Our starting design is a nanobody that sits against a helical face of its target, a pectinesterase inhibitor domain-containing protein from apple (Malus domestica).

The target sequence is: MIYADTAKVRETVDLINELINDEPGNIPAEDCRNNYNDVIQITLPQATEAFSKGAYKSVELGMVNIVANADSRETGFSGGSPFKDQSKAVHDLAYVAAAIARVLPS

The starting nanobody is: QVQLQESGGGLVQAGGSLRLSCTASGRTFDLFAMGWFRQAPGKEREFVATVVLSHDFTDYADSVKGRFTISRDNAKNTVYLQMNSLKPEDTAVYYCAAELPYGRIYPYDYDYWGQGTQVTVSS

Structure prediction before any mutation:
Amino acid sequence: MIYADTAKVRETVDLINELINDEPGNIPAEDCRNNYNDVIQITLPQATEAFSKGAYKSVELGMVNIVANADSRETGFSGGSPFKDQSKAVHDLAYVAAAIARVLPS
Amino acid sequence: QVQLQESGGGLVQAGGSLRLSCTASGRTFDLFAMGWFRQAPGKEREFVATVVLSHDFTDYADSVKGRFTISRDNAKNTVYLQMNSLKPEDTAVYYCAAELPYGRIYPYDYDYWGQGTQVTVSS
Repeated sequence: MIYADTAKVRETVDLINELINDEPGNIPAEDCRNNYNDVIQITLPQATEAFSKGAYKSVELGMVNIVANADSRETGFSGGSPFKDQSKAVHDLAYVAAAIARVLPS
Repeated sequence: QVQLQESGGGLVQAGGSLRLSCTASGRTFDLFAMGWFRQAPGKEREFVATVVLSHDFTDYADSVKGRFTISRDNAKNTVYLQMNSLKPEDTAVYYCAAELPYGRIYPYDYDYWGQGTQVTVSS
């Protein structure tokens, strides 16, 4: 689940980059890109390391953080972003990963 | 910016209880988590407890598990720390902290801090 969520976040960033190319100065889209890059560069690597060490409470926290990230990104767009389906997929994958981590023995 | 105001500290005898409150104000819409840290004189600030504001997640330092409970009231932008079975070693300044959703997952990396409230547990 962590790797599937990583792939979806990368796909979402690619779509955001296309939007910014078409609409330079789109502040909500730039904010989304910066925040999803932090997810790729910080949150997901930390969750992956936590998983490898059996620190499943930390994995759960990281995945909940990504759920909150995806939900927060959509609030910057009236009526949903152009990439709302990707944001929902990021949310849903992270939500499932958090639920799995919660029940794993640590 | 976010401002955090703690309350509920004071002097209590060992074995007693206190409830701390922390109210967030300002730009609170994107806060991910709130929590409590404490610092005794001459010691480094240590993590006590955290709660995620949008999901059912809490975590505690080992030294307080089973004695302290963190909870939240999102309508009031407030978190609580119920401290039971207090010990002299719980004596410290307790700081409320809050973080944005894009921080590190360990160590906890909080963006905003309160001024602190003193908790003193006498033997």

All structures and binding effects here are predicted by computation; none is measured in a laboratory. Residues are numbered sequentially along each chain, without an antibody numbering scheme.

In the binder's CDR1, F32 lies across target L61, V64, N65 and A68. In CDR2, V52 and H55 meet target V64, F57 covers target K57, E60 and L61, and D56 forms a salt bridge with target R102. CDR3 reaches target Q46 and L61 through I105, and target N69 and R73 through Y102. Each variant is built on and compared with the baseline, the best design so far.

We begin with D30S+Y108F, and computed binding goes down. Serine loses the hydrogen bond that D30 makes to target S72, while F108 still rests on target L61. The lost bond is the likelier cause, though the mutations are not tested separately.

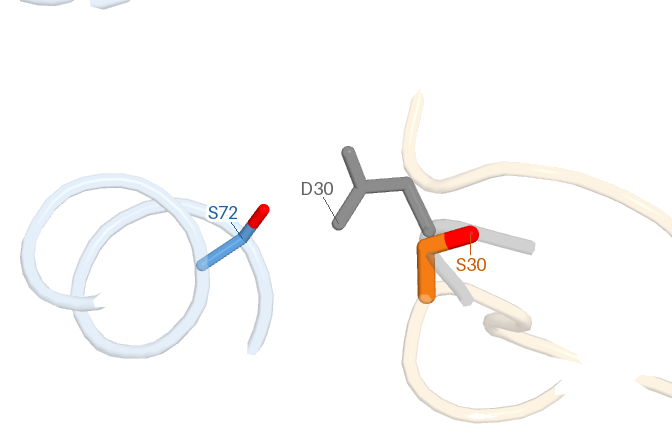
D30S beside target S72, with the old side chain gray, the new one orange and target residues blue. Each close-up shows one of several predicted models, with close polar atoms joined by dashes; the discussion ignores those that don't recur across predictions.

P101H+Y108M is predicted to be tolerated, with little change, so the baseline stays. Binder position 101 trades a backbone hydrogen bond to target N65 for packing against A68, and methionine gives up the tyrosine's contact with target L61.

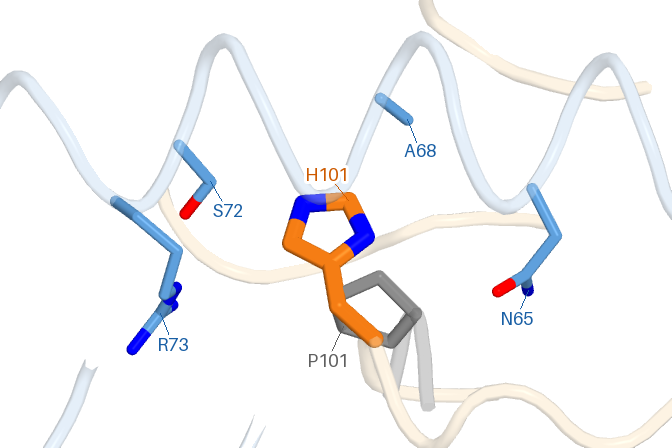
P101H with target N65, A68, S72 and R73.

With P101T+I105F, computed binding goes up, and both mutations enter the baseline. Threonine nestles against target A68 and N69, its backbone bonding to N69 instead of N65. F105 keeps the backbone bond to target Q46 and lies against L61 and N65, while binder Y106 gains target I42. A freer backbone and a broader hydrophobic side chain may together seat the loop better.

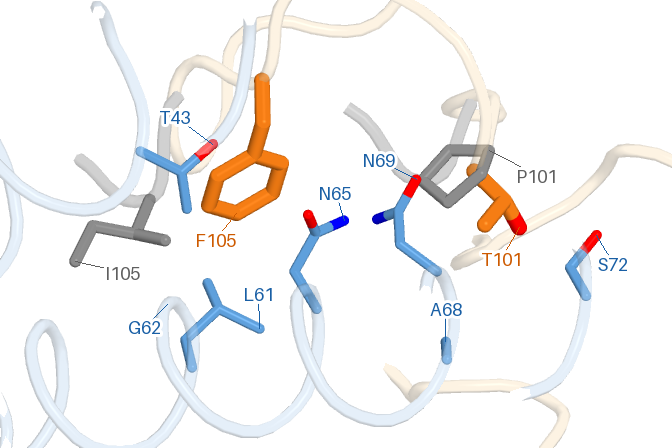
I105F and P101T, old binder laid onto the new pose, with target T43, L61, N65, A68 and N69.

F32Y+D56S+T101Y is predicted to be severely damaging. No reliable pose emerges, so we can reason only from the old contacts. The mutations add a hydroxyl to the well-packed F32, remove the charge that pairs with target R102, and put a large ring where threonine meets target A68 and N69.

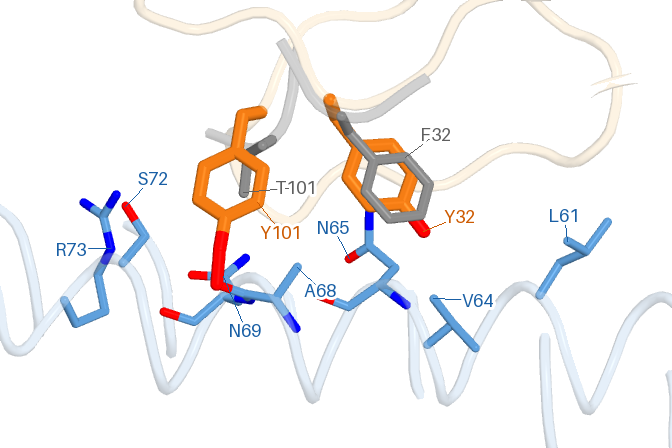
F32Y and T101Y with target L61, V64, N65, A68 and N69.

For T101P+F105L, computed binding goes down. The restored proline makes backbone bonds to target N65 and N69 but lacks threonine's packing. Leucine still touches target L61 and N65, without the backbone bond to Q46, and binder Y106 shifts from target I42 to S58.

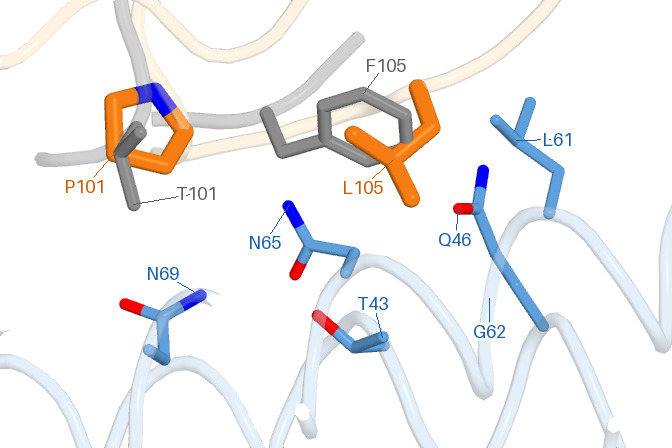
F105L and T101P, old binder laid onto the new pose, with target Q46, L61, N65 and N69.

F32M+F57P sends computed binding sharply down and leaves the pose uncertain. Both rings, which lie against target L61 in the baseline, are gone. Flexible methionine may replace a flat ring poorly, and proline may distort CDR2.

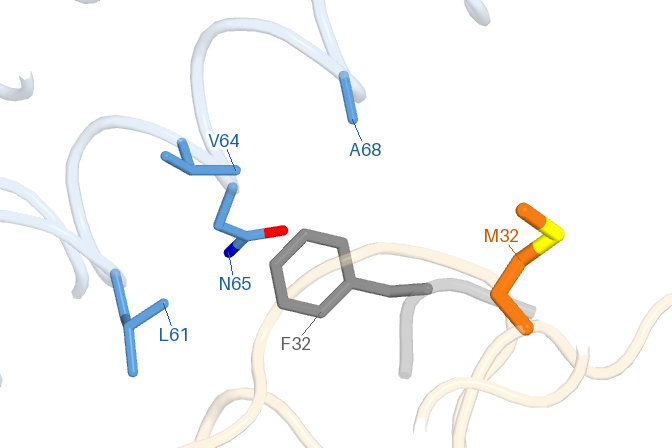
F32M with target L61, V64, N65 and A68.

Next, D59S+Y108W is predicted to be very damaging, again without a dependable pose. Serine removes a negative charge beside target K57, and tryptophan adds bulk beside target L61. Either could be responsible.

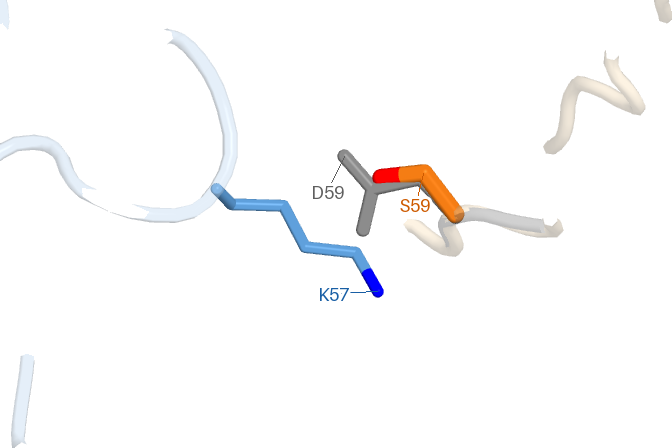
D59S, laid onto the earlier design's pose, with target K57.

With Y102F+Y106F+Y108K, computed binding falls steeply. The ring at binder position 102 moves from target R73 to N65, while positions 106 and 108 let go of target I42 and L61. Binder H55, T101 and F105 also lose contacts, suggesting a disturbance across the interface.

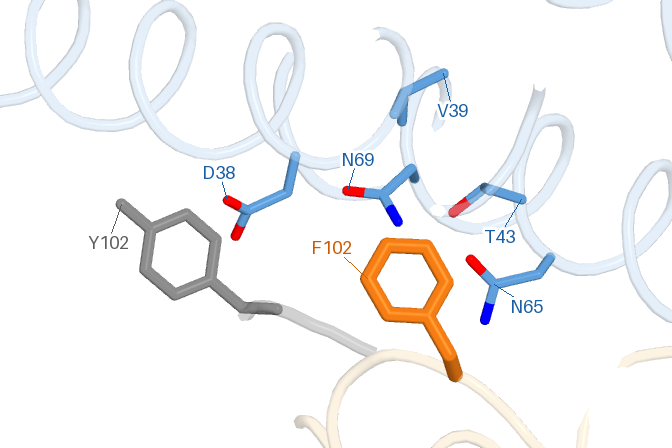
Y102F, old binder laid onto the new pose, with target D38, V39, T43, N65 and N69.

L100N+Y102F leaves computed binding about level and is not kept. Neither residue at binder position 100 steadily touches the target, and F102 leans on target R73 as tyrosine does. The hydroxyl seems dispensable, which points toward Y106F or Y108K in the previous variant.

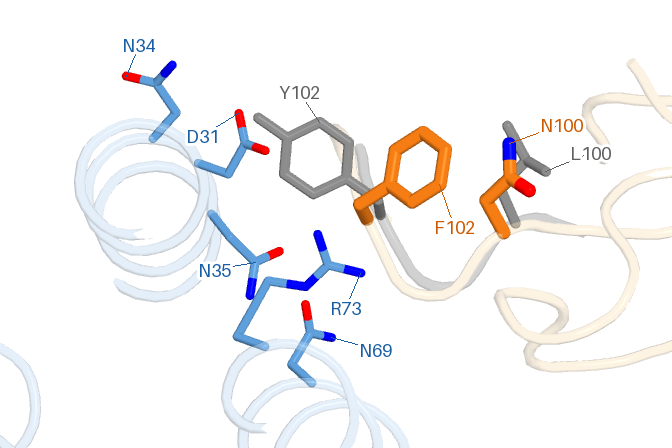
Y102F and L100N with target D31, N34, N35, N69 and R73.

V52I+T101G+Y106H is predicted to be damaging. Binder position 52 moves from target V64 to L61, and glycine makes backbone bonds but has no side chain to pack against target A68 and N69. H106 trades target I42 for a hydrogen bond to Q46, while binder F105 loses its own bond to that glutamine.

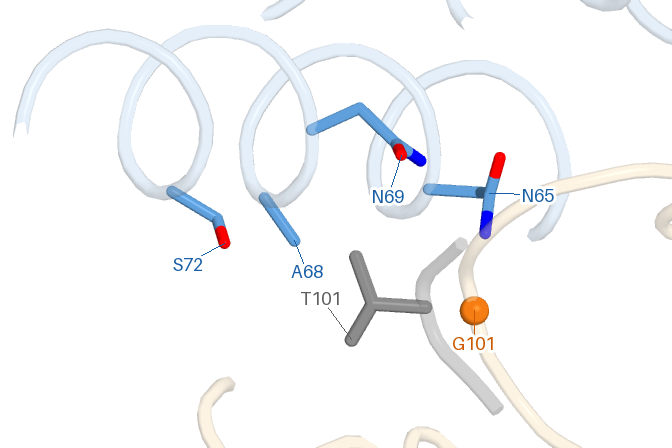
T101G with target N65, A68, N69 and S72.

Under D56T+F57D, computed binding goes far down, and the binder cannot be placed with confidence. Threonine cannot form the salt bridge to target R102. Aspartate replaces a ring with a negative charge near target E60 and hydrophobic L61, probably an unfavorable setting.

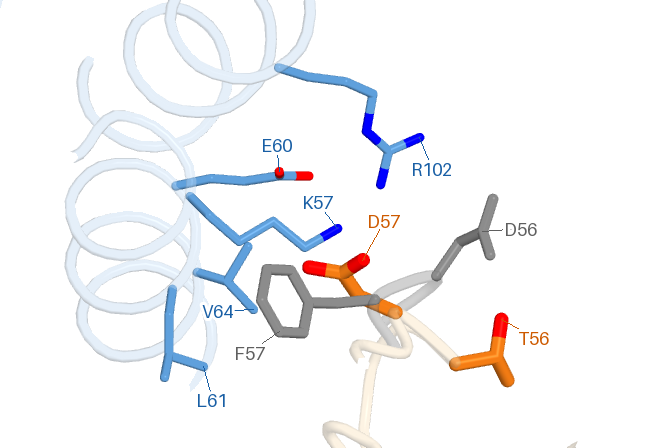
F57D and D56T, laid onto the earlier design's pose, with target K57, E60, L61 and R102.

F105N+P107A takes computed binding down. Small, polar asparagine only grazes target I42, T43 and Q46, losing the ring's packing on target L61 and N65. Binder position 107 makes little contact before or after, so the missing ring is the more plausible explanation.

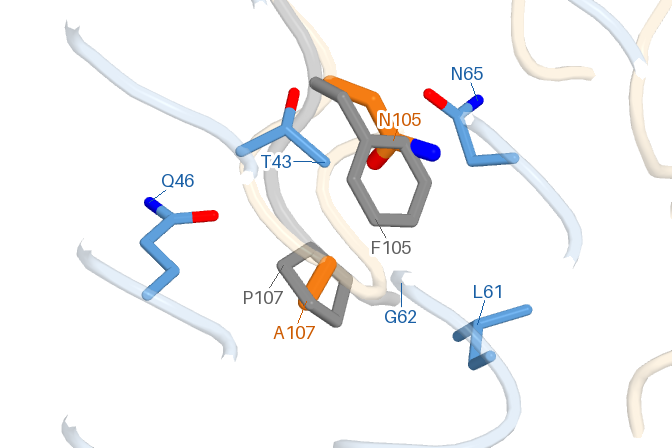
F105N and P107A with target T43, Q46, L61, G62 and N65.

Y102V+P107K is predicted to be advantageous and becomes the baseline. Valine leaves target R73 and makes a backbone bond to N69, while the long lysine reaches target S58 with a hydrogen bond. Binder D30 gains a salt bridge to target R73, and T101 gains packing on target S72 and a backbone bond to R73. Removing the tyrosine may free that arginine for new partners.

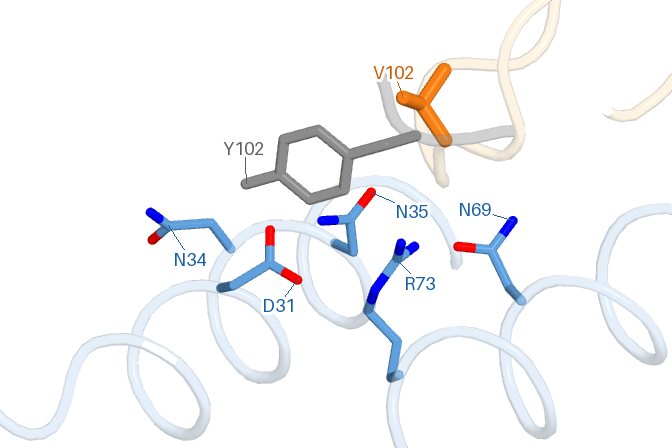
Y102V with target D31, N34, N35, N69 and R73.

With F57V+V102Y, computed binding drops sharply. V57 keeps target E60 and L61 but not K57, and the returning tyrosine merely brushes target N35 and N69. Binder G103 gains a backbone bond to target V39, but F32 loses target L61, H55 loses target Y95, and D59 loses its salt bridge to target K57.

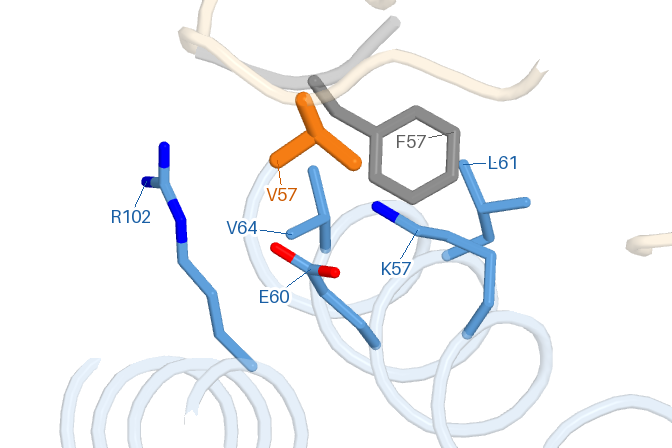
F57V with target K57, E60, L61, V64 and R102.

F57Y+G103N+K107M is predicted to be strongly damaging. Y57 preserves the ring's packing and adds a hydrogen bond to the backbone of target K57. M107 swaps the bond to target S58 for packing on Q46 and L61. N103 loses glycine's backbone bonds to target N35, T43 and N69, hinting that a side chain here keeps the loop from settling.

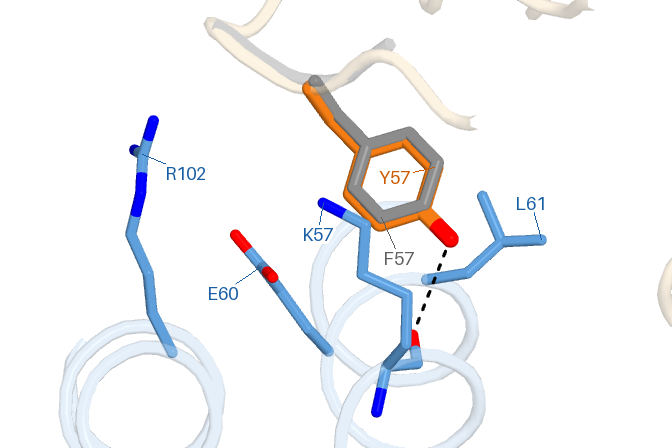
F57Y with target K57, E60, L61 and R102.

For F29S+F57V+E99R, computed binding goes up, and all three mutations join the baseline. Binder positions 29 and 99 have no stable target contact before or after, and V57 again keeps only target E60 and L61. D59 gains target L61 and V102 bonds through its backbone to target N65, but the losses include D56's salt bridge. These contacts do not explain the gain. Since F57V also appears in a damaging variant, its accompanying mutations seem to matter.

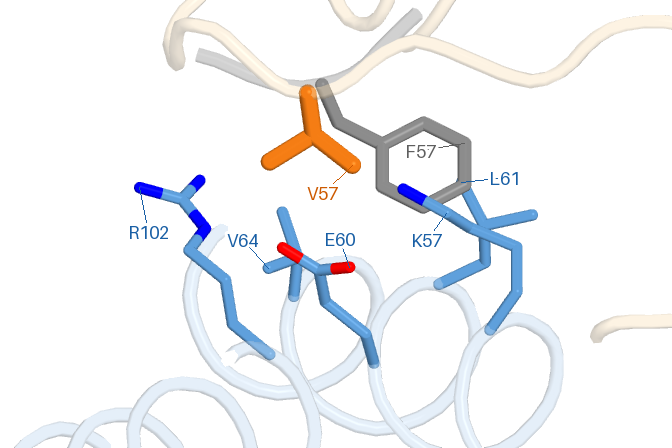
F57V among target K57, E60, L61, V64 and R102.

T101V+V102T+G103S drives computed binding far down. V101 still packs against target A68 and S72, but T102 loses the backbone bond to target N65, and S103 loses those to target N35 and T43. Even a small side chain may be too much in place of this glycine.

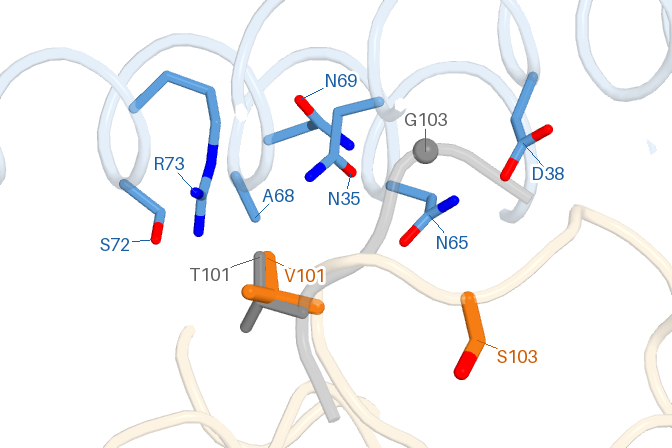
T101V and G103S with target N35, N65, A68, N69 and S72.

F32T+D59P is predicted to be highly damaging, and no trustworthy pose results. Threonine is probably too small to span target V64, N65 and A68 as the ring does. Proline removes the acid beside target K57 and may strain the binder's backbone.

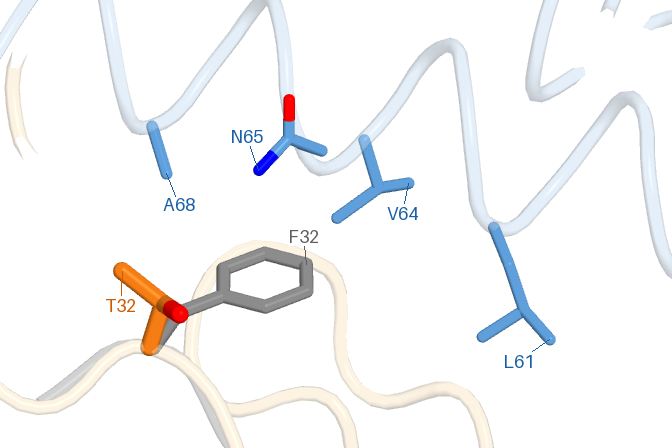
F32T, laid onto the earlier design's pose, with target L61, V64, N65 and A68.

With T101I+G103D, computed binding goes down steeply. Isoleucine retains only target A68, aspartate loses the backbone bonds to target N35 and T43, and binder R104 stops packing against target D38. Crowding at binder position 103 is again plausible, perhaps compounded by repulsion from target D38.

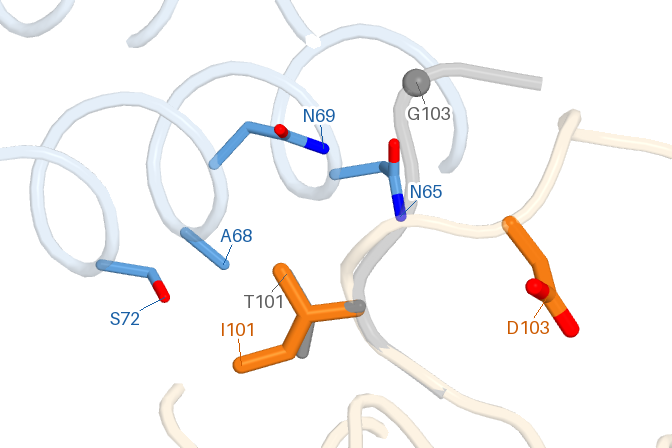
G103D and T101I, old binder laid onto the new pose, with target N65, A68, N69 and S72.

The best design overall therefore carries F29S+F57V+E99R+P101T+Y102V+I105F+P107K. Its computed binding is far above that of the starting design, and its interface is predicted with confidence.

Its sequence is: QVQLQESGGGLVQAGGSLRLSCTASGRTSDLFAMGWFRQAPGKEREFVATVVLSHDVTDYADSVKGRFTISRDNAKNTVYLQMNSLKPEDTAVYYCAARLTVGRFYKYDYDYWGQGTQVTVSS

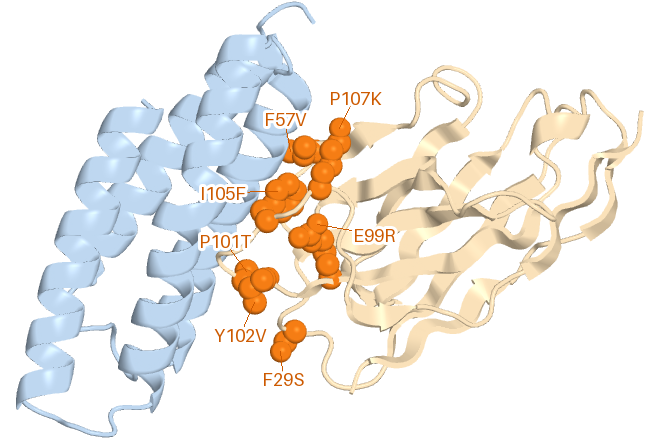
The final complex, target pale blue and binder pale orange, with side chains that differ from the start as orange spheres.

So what does this target want? The predictions favor hydrophobic cover along the target helix from L61 to A68, supplied by binder F32 and F105, with V52 and either valine or phenylalanine at position 57. In CDR3 they favor compact T101 and V102 followed by G103, which appear to let the backbone approach and hydrogen-bond to the target. Beyond these, binder R104 pairs with target D38, and Y106 rests on target I42 and Q46. The predictions also favor keeping binder D30, D56 and D59 near target S72, R102 and K57, respectively.

They disfavor variants that replace binder F32 or G103, remove the ring at 105, put proline at 57 or 59, or place an acid at 57. Because every variant combines mutations, these preferences for individual positions remain inferences.